# Shaping a minibinder against a LAGLIDADG homing endonuclease protein

The starting design is a 65-residue minibinder that lays three helices against its target, a homing endonuclease LAGLIDADG domain-containing protein from Alphaproteobacteria (possibly a single domain of it). Every structure and outcome here is a computed prediction, and none comes from an experiment.

Target sequence: MSISLKGPHALSFDALQRVLPKGRTGIFALGYVDSDGRFRVQSVGRDDYDVRARLSELIGSSTMFKFAVMPGSREAFEEECALFHQLRPPSTIIHPVRPRGTNWQCPHCLQLSL

Starting binder: NMLKEIIEILSEIRKELFQERIKQIKKLGAEEFAKLAGSPLNITFFIVDHTLRQLKEELAEREKQ

Here is the predicted structure of the unmutated complex.
């Protein structure tokens, strides 16, 4: 599935308050806008409880971000996996970790052909 | 008790790594900083940040016992 991230937005308190409600599950990409006007991804992540609060902890560590609010943790985990495999972010080397107590698996790591 | 001490130490390390990353972005600008995305500083920051999140979850779980 193609991942539709919103942004890019400046990674700042003002932008976060404007575009992201509190208490939402979500995924994100951190990066910058290059001289061609393209968003270049440096890292990806998710938060199962409050992606705005998570991005607030990262203010200053990149200039721009993109995000998507997700309906729940399973969708966020699976889309974070998709971002990780598709974008190969240079600063994100640890594969996404499923939430504790779940048996969810990355859709891109365990695909087998019979 | 030891878990809390490890979390406190890693939190200070994360803070130092974060501050150094901010300095590099201010000094180099976004495009030059991006060339350092695979650098030890950037990789270490995200590993420490990830580990802290996992340890804090472990601590919260133990304190519910």
């Amino acid at each position: 599935m193609s991942i539709s991230l919103k942004g890019p937005h400046a990674l700042s308190f003002d932008a976060l308050q404007r575009v992201l409600p509190k208490g939402r599950t979500g995924i994100f990409a951190l990066g910058y806008v290059d001289s061609d006007g393209r968003f270049r991804v440096q890292s990806v992540g998710r938060d199962d409880y409050d992606v705005r609060a998570r991005l607030s902890e990262l203010i200053g560590s990149s200039t721009m971000f993109k995000f998507a609010v997700m309906p729940g943790s399973r969708e966020a985990f699976e889309e974070e996996c998709a971002l990780f495999h598709q974008l190969r972010p240079p600063s994100t080397i640890i594969h996404p970790v499923r939430p504790r107590g779940t048996n969810w698996q990355c859709p891109h790591c365990l695909q087998l052909s019979l | 008790n030891m878990l809390k001490e490890i979390i406190e130490i890693l939190s200070e390390i994360r803070k130092e790594l974060f501050q150094e990353r901010i300095k590099q972005i201010k000094k180099l600008g976004a495009e030059e900083f991006a060339k350092l995305a695979g650098s030890p500083l950037n990789i270490t920051f995200f590993i420490v940040d990830h580990t802290l999140r996992q340890l804090k979850e472990e601590l919260a779980e133990r304190e519910k016992q």

On the binder's helix 1, Phe18, Arg21 and Ile22 cover the target's Leu58 and the loop carrying Gly60 and Ser61. Helix 2 rests Ala30, Glu31 and Ala34 against target Tyr32, a strand residue, while its Ala37 reaches target Pro90 and Ser91. Helix 3 brings Ile43, Phe46, Ile47 and His50 to the target's Ser43, Ser91, Ile93 and Ile94. It also forms salt bridges, from Asp49 to target Arg54, from Arg53 to target Asp47, and from Glu57 and Glu58 to target Arg100.

Each mutant is made from the best design so far, called the incumbent, and is compared with it. Replacements always refer to binder positions.

## Charged side chains on helices 2 and 3

What does Glu58Asn, late in helix 3, do to the starting design?

Result: The ranking hardly moves, and the start remains the incumbent. The glutamate's salt bridge to target Arg100 becomes a hydrogen bond from asparagine. A neutral polar partner appears to serve this arginine about as well as a charged one.

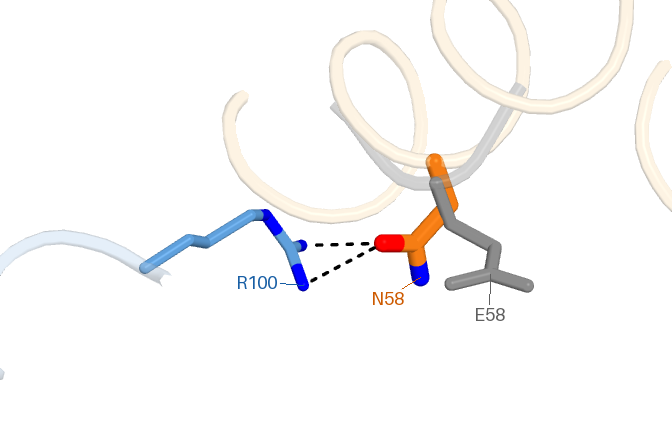
Glu58Asn is shown beside target Arg100, with the old side chain gray, the new one orange and the target's residues blue. Dashes in these pictures mark polar contacts in a single prediction; a bond that most other predictions lack is treated as absent in the text.

How does Glu31Gln fare on helix 2?

Result: It ranks level with the incumbent and is not kept. Glutamine leans on target Tyr32 just as glutamate does. The two have nearly the same shape, so the negative charge seems to add little.

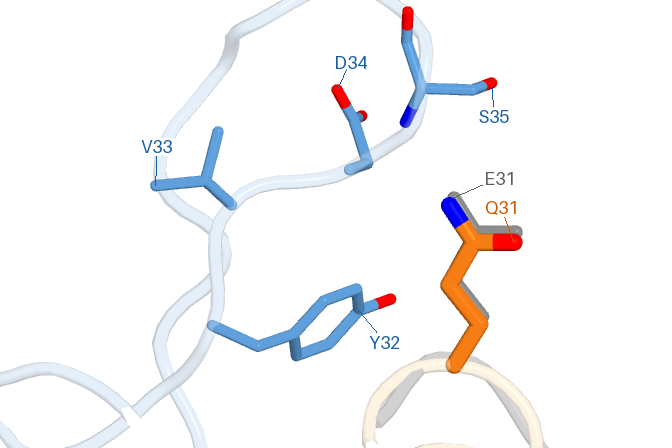
Glu31Gln is shown with target Tyr32, Val33, Asp34 and Ser35.

What follows from Asp49Ala, in the middle of helix 3?

Result: Predicted binding is essentially unchanged, and the incumbent stays. Alanine gives up the salt bridge to target Arg54. Meanwhile, binder Arg14 no longer sits near that like charge, and binder Arg21 gains a hydrogen bond to target Ser61. Either the bridge is worth little or these shifts offset its loss.

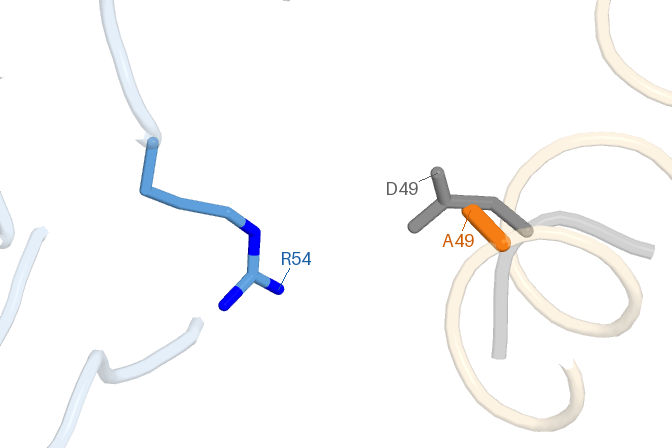
Asp49Ala is shown with target Arg54.

What about Glu31Lys/Glu57Ser, which alters helices 2 and 3 together?

Result: The pair performs on a par with the incumbent in silico and is set aside. Lys31 loses steady contact with target Tyr32, and Ser57 only grazes target Arg100, where glutamate makes a salt bridge. Neither original contact looks essential, though the replacements are judged together.

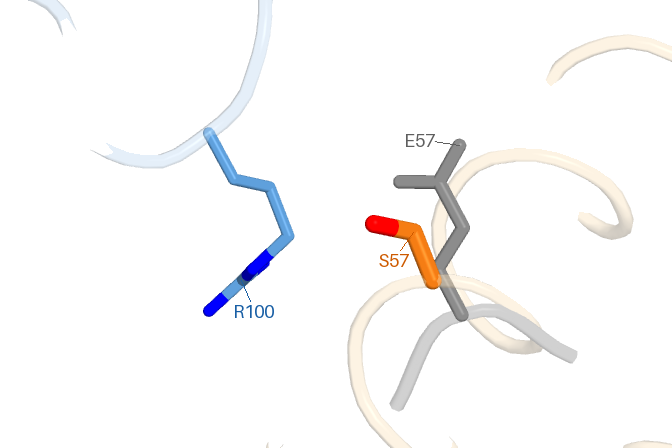
The Glu57Ser replacement is shown with target Arg100.

## The Ser61 loop and the length of helix 3

Where does Arg21Met, on helix 1, leave the design?

Result: This mutant ranks better and becomes the incumbent. Arginine donates a hydrogen bond to the backbone of target Ser61, whereas methionine nestles against that residue. Binder Ile25 also comes to rest on target Thr63. A flexible, uncharged side chain may fit this loop more snugly, without the cost of shielding a charge from water.

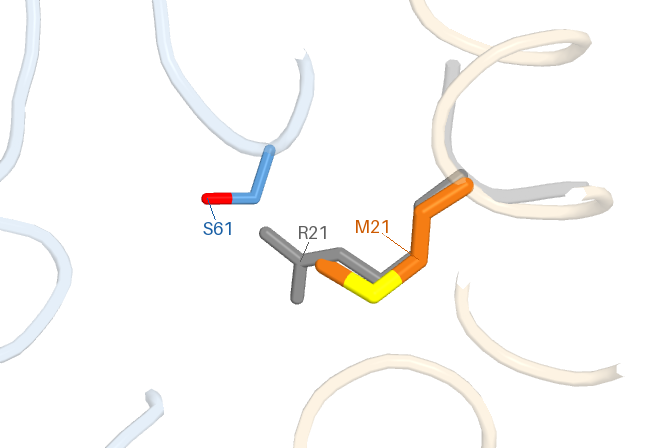
Arg21Met is shown with target Ser61.

With Met21 in place, what is the effect of Phe46Ala on helix 3?

Result: Predicted binding is weaker, so Phe46 stays. The ring lies against target Ser43 and Ser91, while alanine reaches only target Ile93. Helix 1 is affected too: Met21 leaves target Ser61, and Ile25 slides there from target Ser62 and Thr63. The ring probably fills space in a way that helps seat the whole binder.

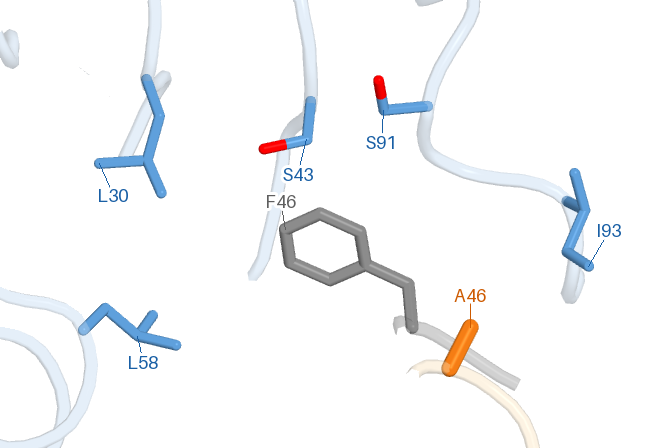
Phe46Ala is shown among target Leu30, Ser43, Leu58, Ser91 and Ile93.

How does Asp49Gln, a longer and neutral side chain on helix 3, compare?

Result: It underperforms in silico and is dropped. The salt bridge to target Arg54 gives way to glancing contact with the target's Arg54, Glu57 and Leu58. New contacts from binder Phe18 and Phe46 do not compensate. Since alanine loses the same bridge harmlessly, albeit in the starting design, the extra length is the likelier problem.

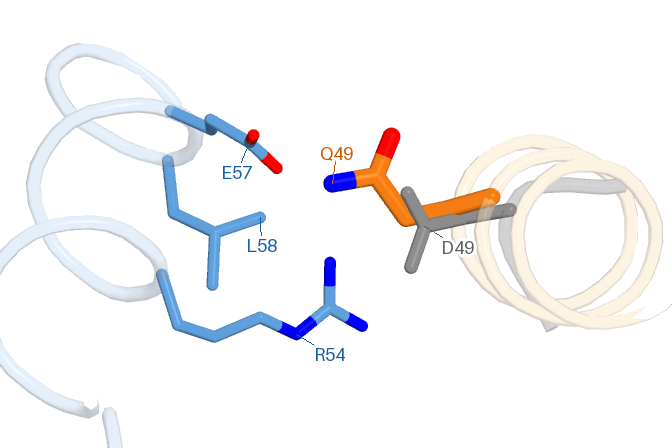
Asp49Gln is shown with target Arg54, Glu57 and Leu58.

What happens when Glu57Asp shortens an acid late in helix 3?

Result: There is no appreciable change in rank, and Glu57 is retained. In this background, both acids merely brush target Arg100. Binder Glu61 settles against that arginine, while Ile25 lets go of target Thr63. As the earlier serine suggests, binder position 57 seems peripheral.

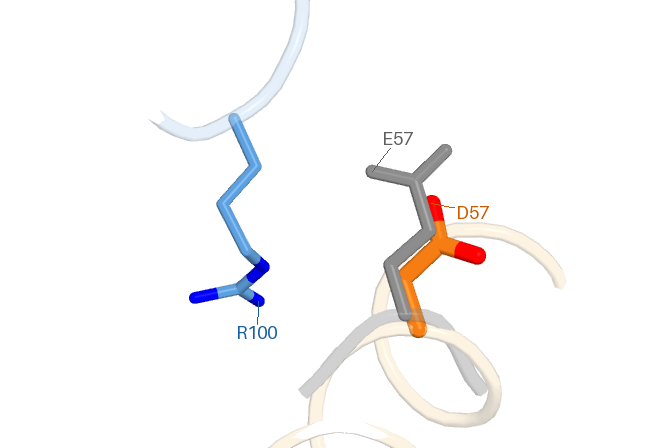
Glu57Asp is shown with target Arg100.

## The Tyr32 and Gln42 strands and their surroundings

What comes of Ala37Ile on helix 2?

Result: The mutant outperforms the incumbent in silico and takes its place. Isoleucine keeps alanine's contacts with target Gln42 and Pro90 and extends to target Tyr32. Binder Phe33 joins it against Tyr32 and Gln42, and the backbone hydrogen bond to target Ser91 passes to binder Gly38. Binder Ile25 and Ala30 lose their hold around target Thr63, but the branched hydrocarbon plausibly repays this by filling the space between the strands and the Pro90 loop.

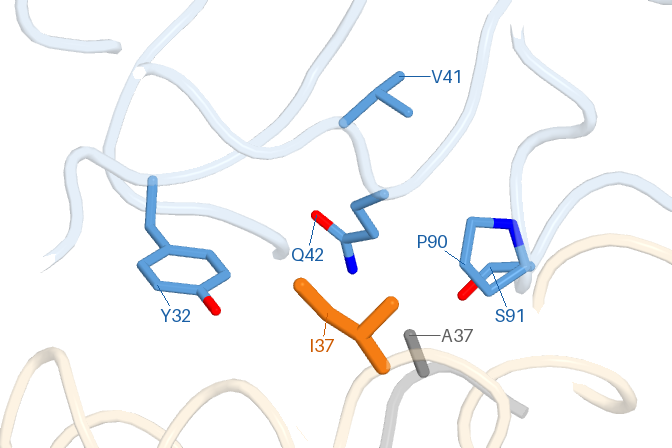
Ala37Ile is shown among target Tyr32, Val41, Gln42, Pro90 and Ser91.

The incumbent now carries Met21 and Ile37. How does it respond to Asp49Glu on helix 3?

Result: It ranks far worse, and aspartate stays. Glutamate preserves the salt bridge to target Arg54 but brings its charge close to target Glu57. With alanine tolerated and both longer side chains penalized, this position seems to need something short. Repulsion may explain why glutamate costs more than glutamine.

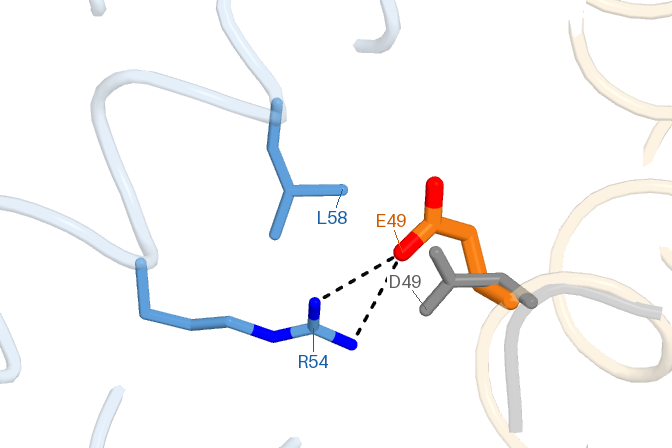
Asp49Glu is shown with target Arg54 and Leu58.

What does Met21Ile, an exchange of nonpolar residues on helix 1, bring?

Result: The modelled binding weakens, so methionine is kept. Both side chains touch target Ser61, and the only contact lost is a distant one, between binder Glu61 and target Arg100. The contacts do not explain the drop, though the stiffer, branched isoleucine may follow the loop less closely.

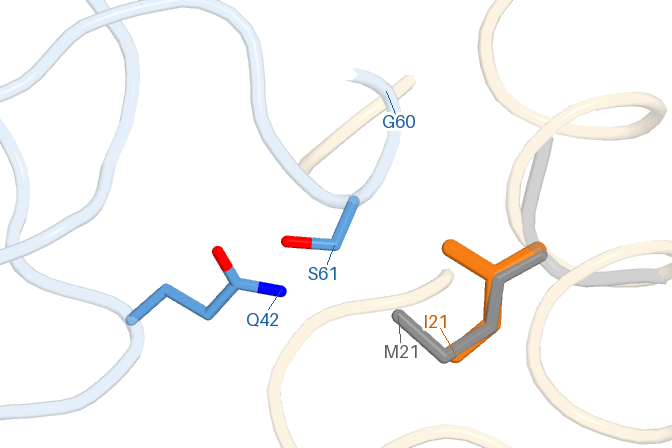
Met21Ile is shown with target Gln42, Gly60 and Ser61.

How does Ala30Trp/Ile37Met, a double replacement on helix 2, turn out?

Result: It underperforms by a large margin in silico and is discarded. Trp30 reaches target Ser62 and Thr63, which alanine does not, and Met37 retains isoleucine's partners while bonding to target Ser91 through its backbone. However, binder Phe33 leaves target Tyr32 and Gln42, binder Ile22 leaves target Gly60, and binder Glu57 nears the like charge of target Asp48. The binder may be pushed out of its seat, but neither replacement can be blamed alone.

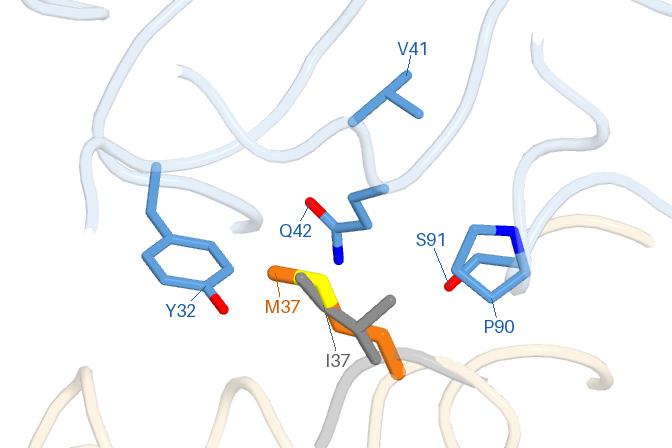
The Ile37Met replacement is shown among target Tyr32, Val41, Gln42, Pro90 and Ser91.

What is the outcome of Ile25Met on helix 1?

Result: The two designs rank about equally, so Ile25 remains. Isoleucine skims target Gly60 and Ser61, while methionine stretches to target Ser62 and Thr63, and binder Asn42 settles against target Ser91. Added contact along this edge does not appear to be worth much.

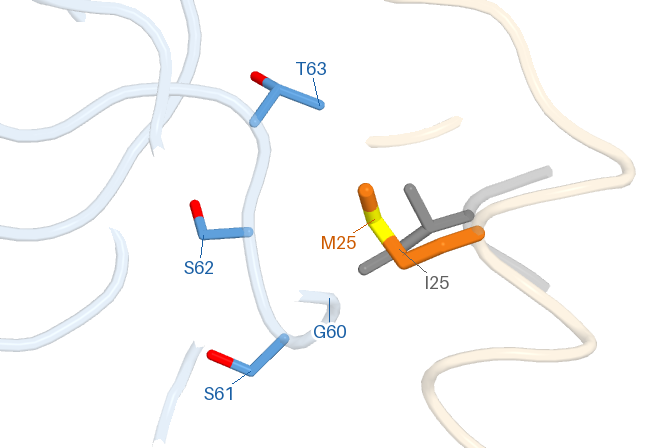
Ile25Met is shown with target Gly60, Ser61, Ser62 and Thr63.

And Ala30Pro/Asn42Tyr, near the beginnings of helices 2 and 3?

Result: This combination ranks worse and is not carried forward. Pro30 makes faint contact with target Tyr32, where alanine has no lasting partner. Tyr42 lies against target Gln42 but forfeits asparagine's hydrogen bonds to that residue and target Ser91. The ring's bulk or the proline's backbone constraint could be responsible, and the pair does not separate them.

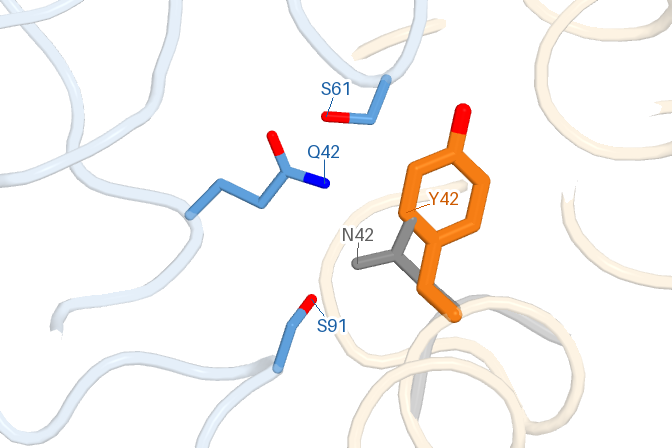
The Asn42Tyr replacement is shown with target Gln42, Ser61 and Ser91.

## Around the target's Arg54 helix and the Ser91 loop

What does Arg53Ile do on helix 3?

Result: Predicted binding is weaker, and Arg53 stays. Arginine lies along target Arg54 despite their like charges, whereas isoleucine scarcely reaches it. Arginines can stack their flat ends, and this one also pairs with target Asp47 in the starting model. Losing that reach may outweigh any relief from repulsion.

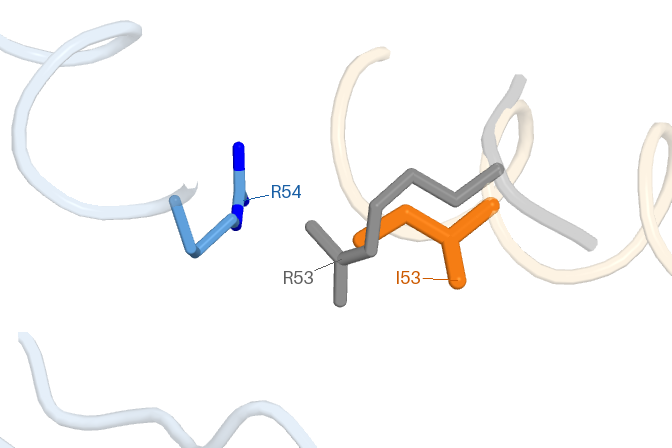
Arg53Ile is shown with target Arg54.

How does Phe18Gln/Asn42Pro, spanning helices 1 and 3, measure up?

Result: It ranks better and is the new incumbent. Phe18 rests against target Ser61, but Gln18 hydrogen-bonds to the backbone of target Glu57 and Ile59. Pro42 trades asparagine's hydrogen bonds for a light touch on target Gln42 and Ser91. Binder Phe45 now meets target Ser61, Phe33 leaves target Gln42, and Ile37 regains the backbone bond to target Ser91.

Glutamine may satisfy exposed backbone groups where the target's helix ends, and proline often suits a helix's first turn. The credit belongs to the pair, since neither is tested alone.

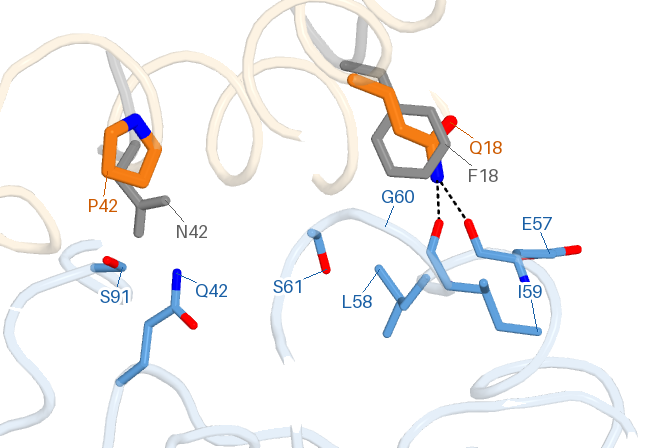
Phe18Gln/Asn42Pro is shown with target Gln42, Ser91 and the stretch from Glu57 to Ser61.

What changes with Gln54Asn, a shorter amide on helix 3?

Result: The mutant underperforms in silico, leaving Gln54 in place. Glutamine lightly touches target Val97 and Arg100, and asparagine only the latter. So small a difference explains little, although asparagine's poorer tendency to form helices may contribute.

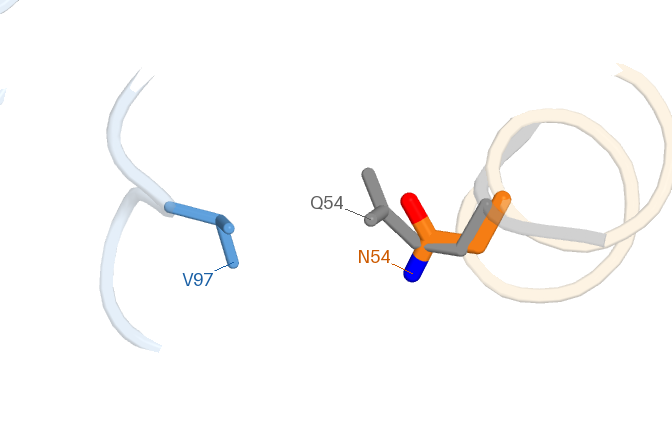
Gln54Asn is shown with target Val97.

What is the effect of Phe46Arg on helix 3?

Result: Predicted binding is much weaker, and phenylalanine is retained. The ring's contacts with target Leu30, Ser43 and Ser91 vanish, and the new charge sits near target Arg54. Binder Ile37 loses target Gln42 and Ser91, and binder Ile47 loses target Ile94, while binder Ala30 and Glu31 move onto target Tyr32. Together with the alanine mutant, this suggests a need for nonpolar bulk, with repulsion adding to the penalty here.

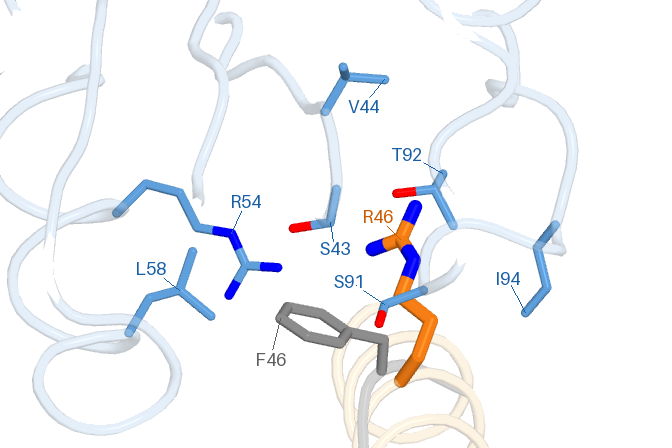
Phe46Arg is shown among target Ser43, Arg54, Leu58, Ser91 and Ile94.

## What the target asks of a binder

The best design overall is Phe18Gln/Arg21Met/Ala37Ile/Asn42Pro. It ranks far better than the start, and its interface is predicted with confidence.

Final binder: NMLKEIIEILSEIRKELQQEMIKQIKKLGAEEFAKLIGSPLPITFFIVDHTLRQLKEELAEREKQ

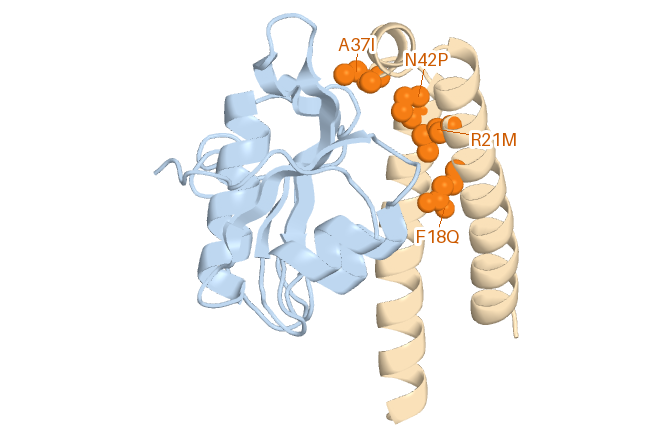
The final complex has the target in pale blue and the binder in pale orange, with side chains that differ from the start as orange spheres.

The predictions favor a well-fitted nonpolar center. Binder position 46 does best with phenylalanine against target Leu30, Ser43 and Ser91, and position 37 prefers isoleucine to alanine beside target Gln42 and Pro90. Binder Ile43, Phe45, Ile47 and His50 surround this center in the model, though they go untested.

At the target's Ser61 loop, the predictions favor flexible methionine at binder position 21 over arginine or isoleucine. Glutamine at 18, bonded to the target's backbone, is favored in combination with proline at 42. Near target Arg54, they favor a short side chain at binder position 49 and arginine at 53, with glutamine kept at 54. Binder positions 25, 31, 57 and 58 tolerate the alternatives tried.

The changes to avoid, by these predictions, are shrinking binder Phe46 or giving it a positive charge, lengthening Asp49 (especially toward target Glu57 with an acid), and the pairs Ala30Trp/Ile37Met and Ala30Pro/Asn42Tyr. Close fit at the center appears to matter more than salt bridges at the rim.